# Minibinder substitutions against a Planctomycetia carboxypeptidase regulatory-like domain-containing protein

Target sequence: MKTHRIIAAALGLFVLAGCSGNSPKTYSVSGKVALVGGDTQKLAGHHIEVALATDPTVRAAGVIGPDGTFSLETLHAGAVLKGVKEGQYQVRILPADEDDNGTKLKKPPIAAKHFKFESSGLSLQVPTTGDVNLELSPR

Starting binder sequence: MSELEEYVEAIKIIARKYGKEKEIEPLEKLIDELLEYVKDEKEIVRGFRRAFKYEPPEHVIGYVIWYLLRVLREKKAEAAAQ

Computed backbone of the complex, before any changes:
């Protein structure tokens, strides 16, 4: 990786932080998702996404781990920031219904309502008071 | 043109339409770096496919960048864990 002789080599503008001066304030958001009456391990690898209720273009996302854990990240100016901007969010799960080749997989074990923000029934407030616990209905 | 190249072109069109050219500046370099780590570019293509399927146009770019940075972070961690 080293050889880029790249211009980026610190020559930069020596304006260390000046070039990127509009990082928004974010708050850490983490927690667990559970599949009520089902096997939570089947949620692993699904994405969770949140959208600000008053401006849906403000988004954050995360990946659900094997035990249902997740943490949310925000993209800003090409960089991933840990956490989520302050506000009231709608929550959805992104379906994992295709493999790397685009071949359809069997339907996920999650009630379809959770795949869209407006029908999900899930929300959260940022900053949170501790870990967030979300419960998904099974399919 | 490969499926990856088609998606990159589509992202550039979206960026022009929505005035988000600055947000895609890191895209090609990020892809180049990822190609050093992935066994098959299909792992990269998946992020684009999901974005175009599930995100509104104005958020496609953000999701793609997030997805690719996450994959790169995972691949680097795997490489470091001898």
């Amino acid at each position: 990786m080293k050889t880029h002789r790249i211009i980026a080599a610190a020559l930069g503008l020596f304006v260390l932080a000046g070039c990127s001066g509009n990082s928004p304030k974010t708050y850490s958001v983490s927690g667990k998702v559970a599949l009520v009456g089902g096997d939570t391990q089947k949620l692993a690898g699904h994405h969770i996404e949140v959208a600000l209720a008053t401006d849906p273009t403000v988004r954050a996302a995360g990946v659900i781990g094997p035990d249902g854990t997740f943490s949310l990240e925000t993209l800003h100016a090409g960089a991933v920031l840990k956490g989520v901007k302050e506000g009231q969010y709608q929550v959805r799960i992104l379906p994992a219904d295709e493999d790397d080749n685009g071949t359809k997989l069997k339907k996920p074990p999650i009630a379809a309502k959770h795949f869209k923000f407006e029908s999900s029934g899930l929300s959260l407030q940022v900053p949170t008071t501790g870990d967030v616990n979300l419960e998904l209905s099974p399919r | 043109m490969s499926e990856l190249e088609e998606y990159v072109e589509a992202i550039k069109i979206i960026a022009r339409k929505y005035g988000k050219e600055k947000e895609i500046e890191p895209l090609e370099k990020l892809i180049d770096e990822l190609l050093e780590y992935v066994k098959d570019e299909k792992e990269i293509v998946r992020g684009f496919r999901r974005a175009f399927k599930y995100e509104p146009p104005e958020h496609v770019i953000g999701y793609v960048i997030w997805y690719l940075l996450r994959v790169l972070r995972e691949k680097k961690a795997e490489a470091a864990a001898q």

The structures and binding effects described here are model predictions, so experiments might show something different.

1. His59Phe + Arg70Trp was predicted to bind more tightly than the starting binder and became the baseline. In the loop before helix 4, Phe59 kept histidine's contact with target Arg59 and added Thr57. On helix 4, Trp70 lay against target Val63, as arginine had. The binder repositioned, bringing its Arg50 into a hydrogen bond with target His47. Aromatic rings may have suited these nonpolar contacts, but neither substitution could be credited separately.

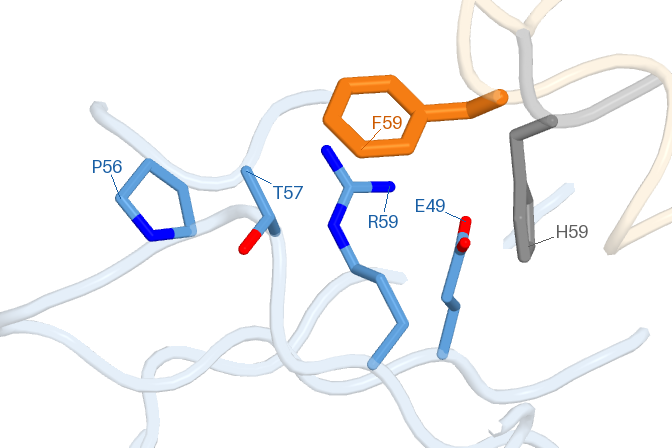
His59Phe near target Glu49, Pro56, Thr57 and Arg59, with the old side chain gray, the new one orange and target residues blue. Dashes in these pictures mark polar contacts in a single prediction; a bond that most other predictions lack is treated as absent in the text.

2. Ala79Ser was predicted to leave binding about the same, and the baseline stood. Neither side chain at this position, late in helix 4, touched the target consistently, so the added hydroxyl apparently had little to act on.

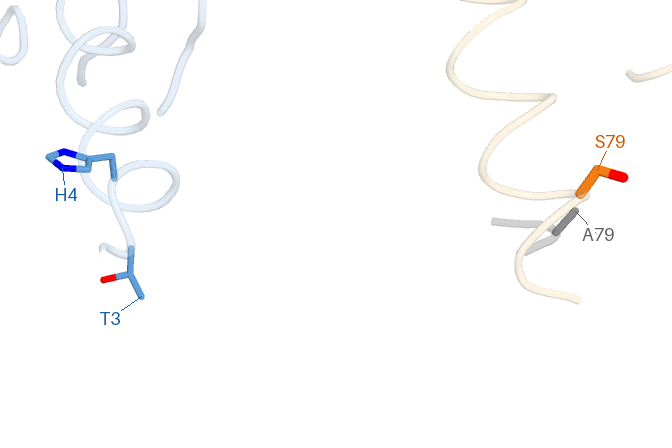
Ala79Ser with target Thr3 and His4.

3. Trp70Ile + Gln82Asp ranked about level with the baseline and was not kept. Where tryptophan had rested on target Val63, the smaller isoleucine only grazed His47, Val63 and Glu73. The binder's last residue had no lasting target contact in either form. This suggested that a large ring at position 70 was dispensable.

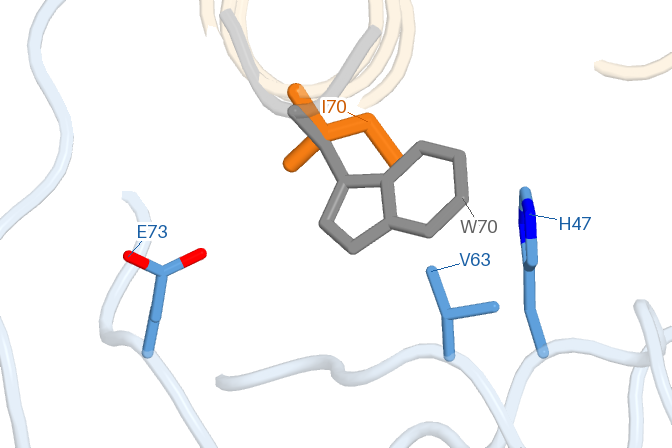
Trp70Ile beside target His47, Val63 and Glu73.

4. Arg73Gly was predicted to weaken binding greatly and was rejected. Binder Arg73, on helix 4, had formed a salt bridge with target Glu73, which glycine could not replace. The binder moved, and its Trp66 lost a hydrogen bond to that same glutamate, along with contacts to target Gly62 and Val63. The arginine probably anchored this region, and glycine may also have loosened the helix.

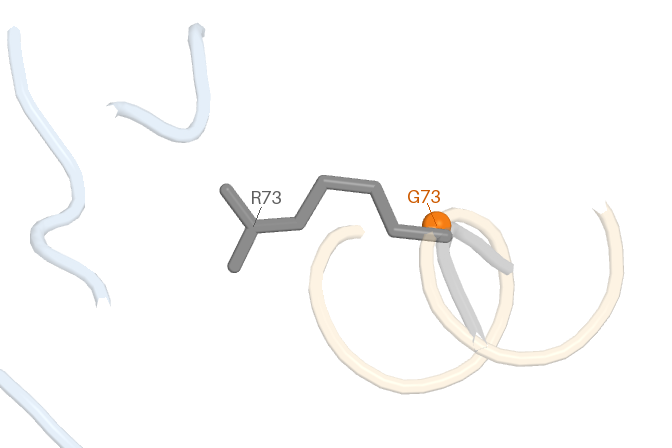
Arg73Gly, with the old binder overlaid on the new pose.

5. Arg50Ser left predicted binding essentially unchanged, and the baseline remained. From helix 3, arginine had hydrogen-bonded to target His47 and the Gly45 backbone and touched Ala96. Serine merely brushed target Leu94 and Pro95 in an altered pose. The lost bonds may have been worth little on balance, since burying a flexible, charged side chain has its own cost.

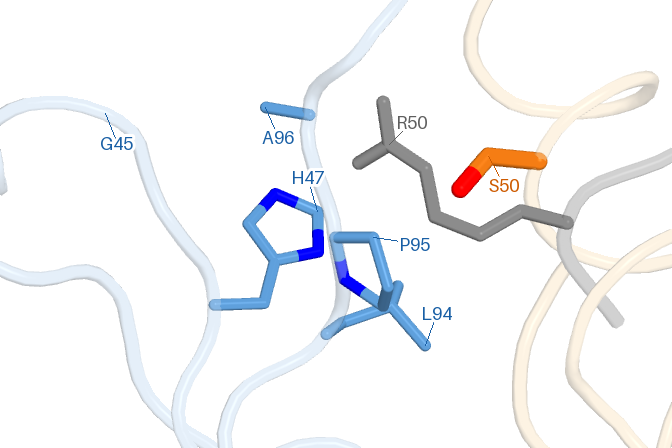
Arg50Ser among target Gly45, His47, Leu94, Pro95 and Ala96.

6. Pro26Lys ranked worse and was dropped. Proline in helix 2 had made no regular target contact, and lysine only skimmed target Gly78. The binder nevertheless settled differently: its Lys53 lost a salt bridge to target Asp97, and its Tyr63 switched hydrogen-bond partner from target His47 to Glu49. The rigid proline may have helped shape the binder and so acted indirectly.

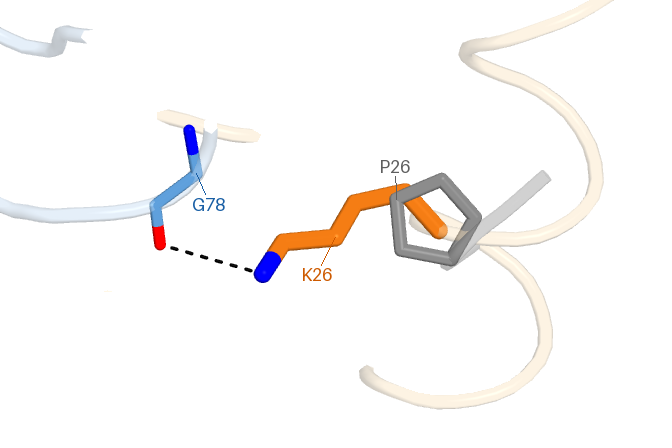
Pro26Lys near target Gly78, with the old binder overlaid on the new pose.

7. Lys53Asn was predicted to impair binding severely and was discarded. Lysine on helix 3 had formed salt bridges with Asp97 and Glu98 in the target's acidic loop, whereas the short, neutral asparagine scarcely reached Glu98. As the binder moved, its Tyr63 again left target His47 for Glu49. This site seemed to need lysine's reach and positive charge.

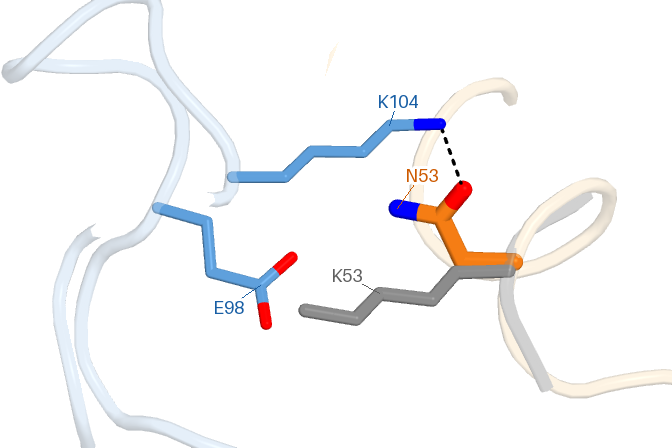
Lys53Asn with target Glu98 and Lys104, the old binder overlaid on the new pose.

8. Lys42Arg + Ala80Leu ranked far worse, so the baseline held. Lys42, on helix 3, had lain against target Asp100 and Asn101 and hydrogen-bonded to the latter; arginine made only glancing contact with Glu98 and Gly102. Position 80, on helix 4, had no stable target contact before or after. The binding geometry changed, breaking the bridge from binder Lys53 to target Asp97. The bulkier arginine may have fitted the loop poorly, but the effects of the two substitutions could not be separated.

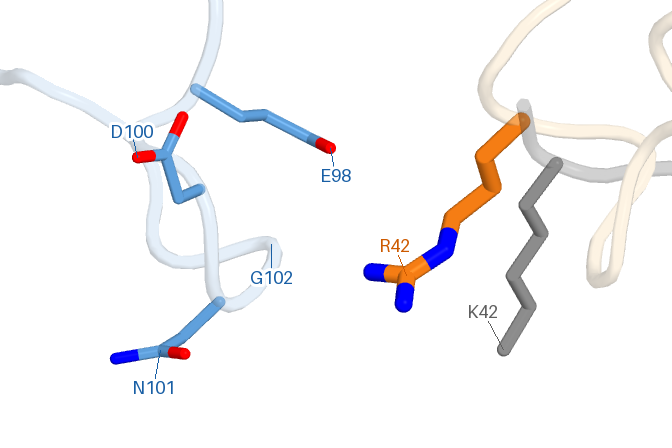
Lys42Arg beside target Glu98, Asp100, Asn101 and Gly102.

9. Glu23His was predicted to bind more weakly and was not adopted. Glutamate on helix 2 had touched the target loop at Ala77 and Gly78, and histidine lost that contact. In the resulting pose, binder Tyr63 lost its hydrogen bond to target His47, and binder Trp66 drew away from target His47 and Gly62. This peripheral contact may have helped hold helix 4 in place.

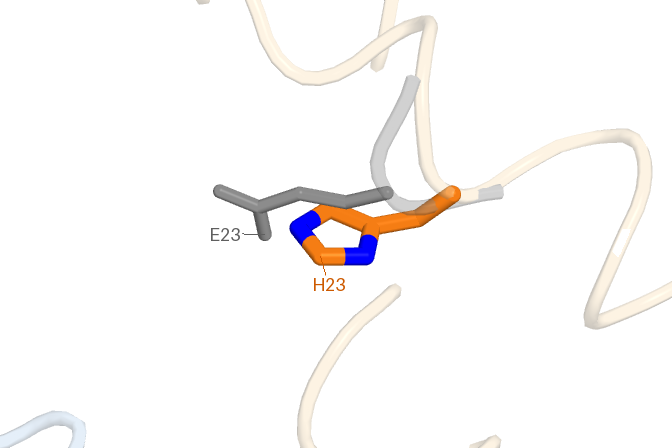
Glu23His, with the old binder overlaid on the new pose.

10. Glu55Gln was predicted to strengthen binding and became the new baseline. Glutamate, in the loop after helix 3, had formed salt bridges with target Arg59 and Arg92 but sat close to the negatively charged Glu49. Glutamine hydrogen-bonded to both Glu49 and Arg59. An amide can donate and accept hydrogen bonds, so it probably suited this mixed-charge patch by removing the repulsion while keeping polar contacts.

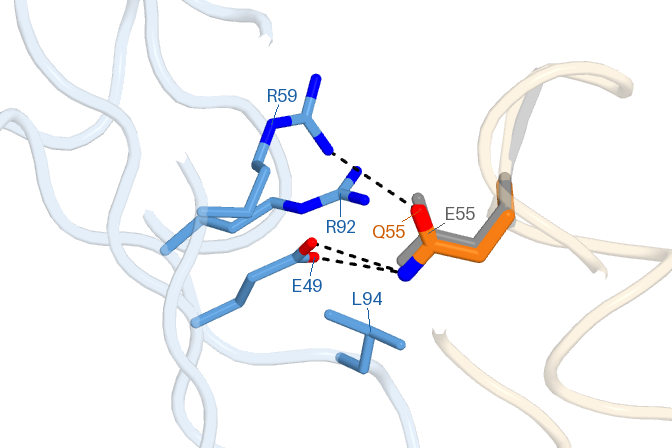
Glu55Gln among target Glu49, Arg59, Arg92 and Leu94.

11. Glu43Asp ranked about the same and was not retained. Glutamate on helix 3 had only just reached target Asp100, and the shorter aspartate fell out of contact. Binder Arg46 moved its salt bridge from target Asp100 to Glu98, apparently an even trade.

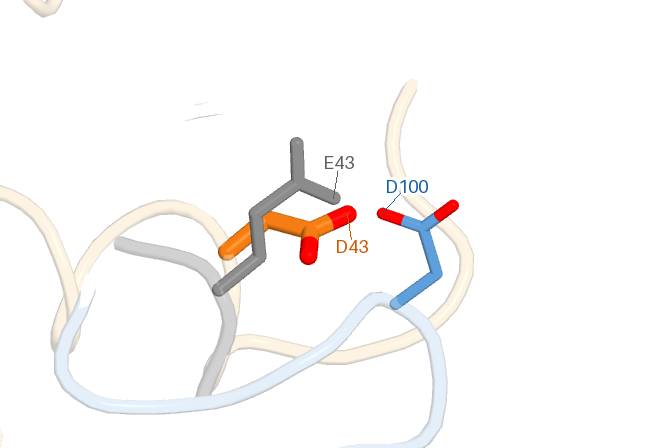
Glu43Asp near target Asp100.

12. Leu69Val made no appreciable difference to predicted binding, and the baseline was kept. Both side chains, on helix 4, rested against target Val80, so the smaller hydrophobic group seemed sufficient. Binder Arg46 lost its bridge to target Asp100 without an evident penalty.

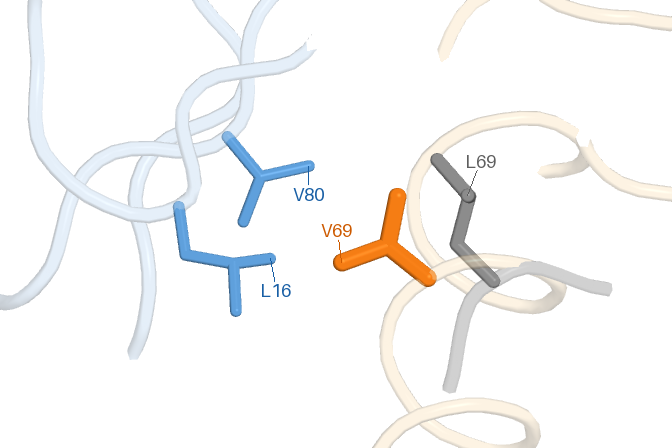
Leu69Val with target Leu16 and Val80.

13. Gln55Leu + Gly62Ala was predicted to weaken binding and was set aside. Leucine could not reproduce glutamine's hydrogen bonds to target Glu49 and Arg59, and it sat loosely near Glu49, Arg92 and Leu94. Position 62, on helix 4, made only faint contact with target Leu75 in either form. Placing a nonpolar side chain among charged groups was the likelier cause, although a contribution from alanine could not be excluded.

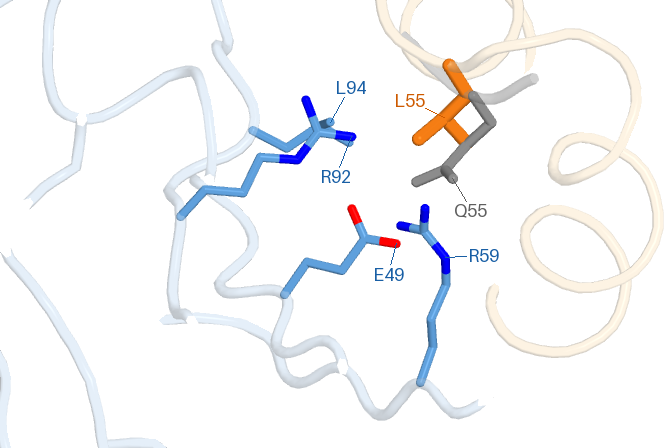
Gln55Leu among target Glu49, Arg59, Arg92 and Leu94.

14. Phe59Val was predicted to improve binding and was carried forward as the baseline. Valine kept phenylalanine's contacts with target Thr57 and Arg59, while binder Arg50 lost its hydrogen bond to the target Gly45 backbone. These contacts did not explain the gain. A compact, branched side chain may have fitted the binder's loop more easily, and an aromatic ring was evidently not needed.

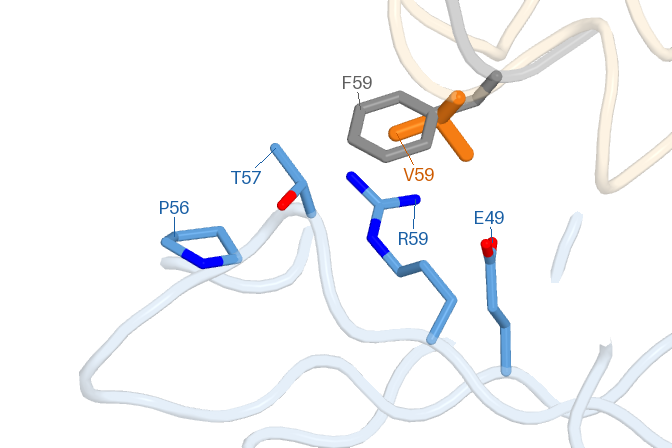
Phe59Val near target Glu49, Pro56, Thr57 and Arg59.

15. Glu43Lys ranked about equal to the baseline and was not taken forward. Despite the charge reversal, this helix 3 position stayed at the fringe of target Asp100, probably too peripheral to matter. Binder Arg46 rearranged along the acidic loop, and binder Lys42 lost its hydrogen bond to target Asn101. That bond therefore seemed dispensable, and its loss alone was unlikely to explain design 8.

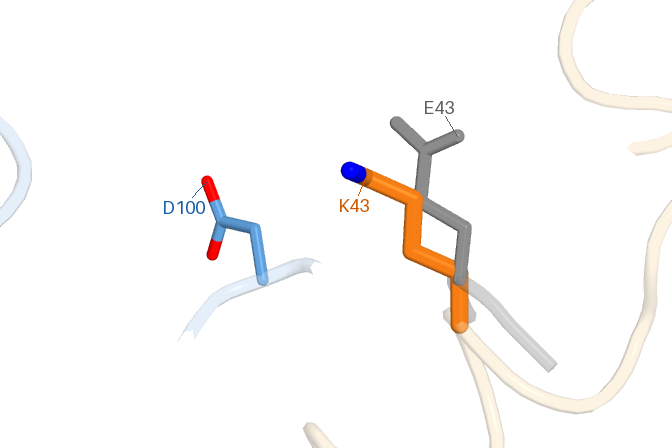
Glu43Lys near target Asp100.

16. Trp66Ala was predicted to bind more weakly and was rejected. From helix 4, tryptophan had covered target His47, Ala61, Gly62, Val63 and Val80 and hydrogen-bonded to Glu73. The binder slid to a position where alanine met target Leu75, Gly78 and Ala79 instead. New interactions, including a salt bridge from binder Arg50 to target Asp97, apparently could not make up for the broad indole ring.

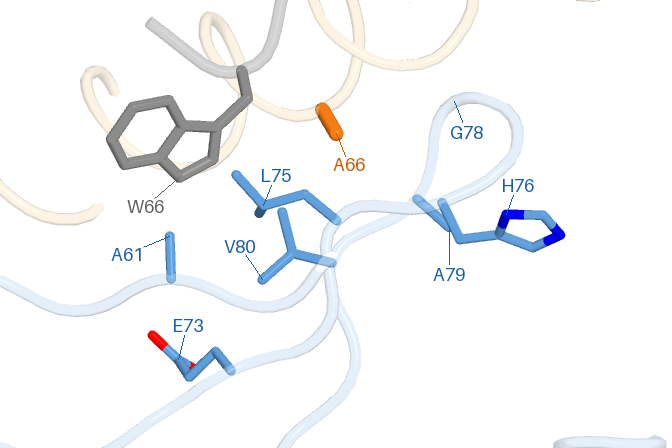
Trp66Ala with target Ala61, Glu73, Leu75, His76, Gly78, Ala79 and Val80.

17. Tyr54Asp + Leu69Tyr was predicted to bind about as well as the baseline and did not replace it. At the end of helix 3, Asp54 kept the backbone hydrogen bond to target Arg92 and the Leu94 contact, but lost tyrosine's contact with Pro95 and hydrogen bond to Asp97. On helix 4, Tyr69 kept target Val80, added Leu75 and hydrogen-bonded to the Gly78 backbone. Binder Glu23 also gained hydrogen bonds to that target loop. Gains and losses may have cancelled, though neither substitution was tested alone.

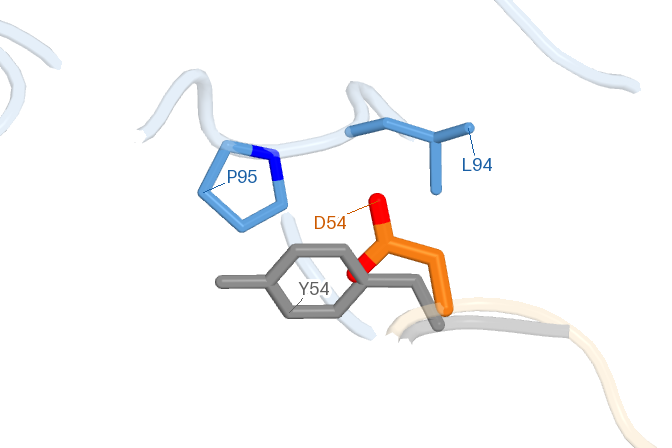
Tyr54Asp near target Leu94 and Pro95, with the old binder overlaid on the new pose.

The best binder overall was design 14, which carried Glu55Gln + His59Val + Arg70Trp relative to the start. It ranked far better than the starting binder, and its interface was predicted with confidence.

Final binder sequence: MSELEEYVEAIKIIARKYGKEKEIEPLEKLIDELLEYVKDEKEIVRGFRRAFKYQPPEVVIGYVIWYLLWVLREKKAEAAAQ

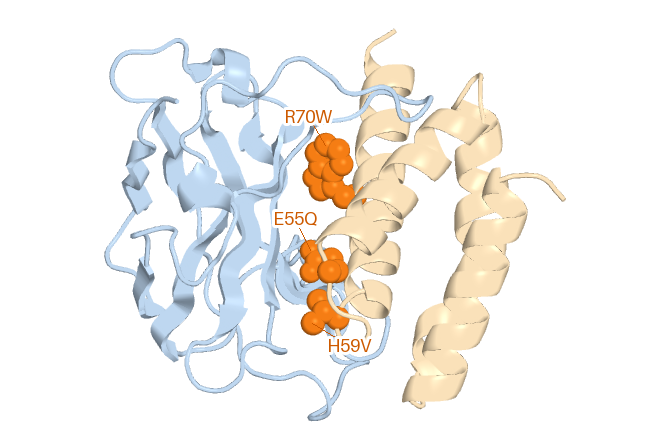
The final complex, with the target pale blue, the binder pale orange and side chains that differ from the start shown as orange spheres.

Against this target, the predictions favored a large aromatic residue at binder position 66, spread over the target's strands around His47 and Val63, and long, positively charged residues at 73 and 53, facing target Glu73 and the Asp97–Glu98 pair respectively. They preferred a neutral amide at binder position 55, among target Glu49, Arg59 and Arg92, and a compact hydrophobic residue at 59. Binder Tyr63 was never substituted, but its hydrogen bond to target His47 was lost in several designs that ranked worse. Binder positions 43, 50, 69 and 79, and probably 70, tolerated the changes tried.

The predictions argued against shrinking binder Trp66, replacing Arg73 or Lys53 with short neutral residues, and putting an acid or probably a nonpolar residue at 55. They also disfavored Lys42Arg + Ala80Leu, and supported keeping Glu23 and Pro26, which seemed to help seat the binder despite making little direct contact.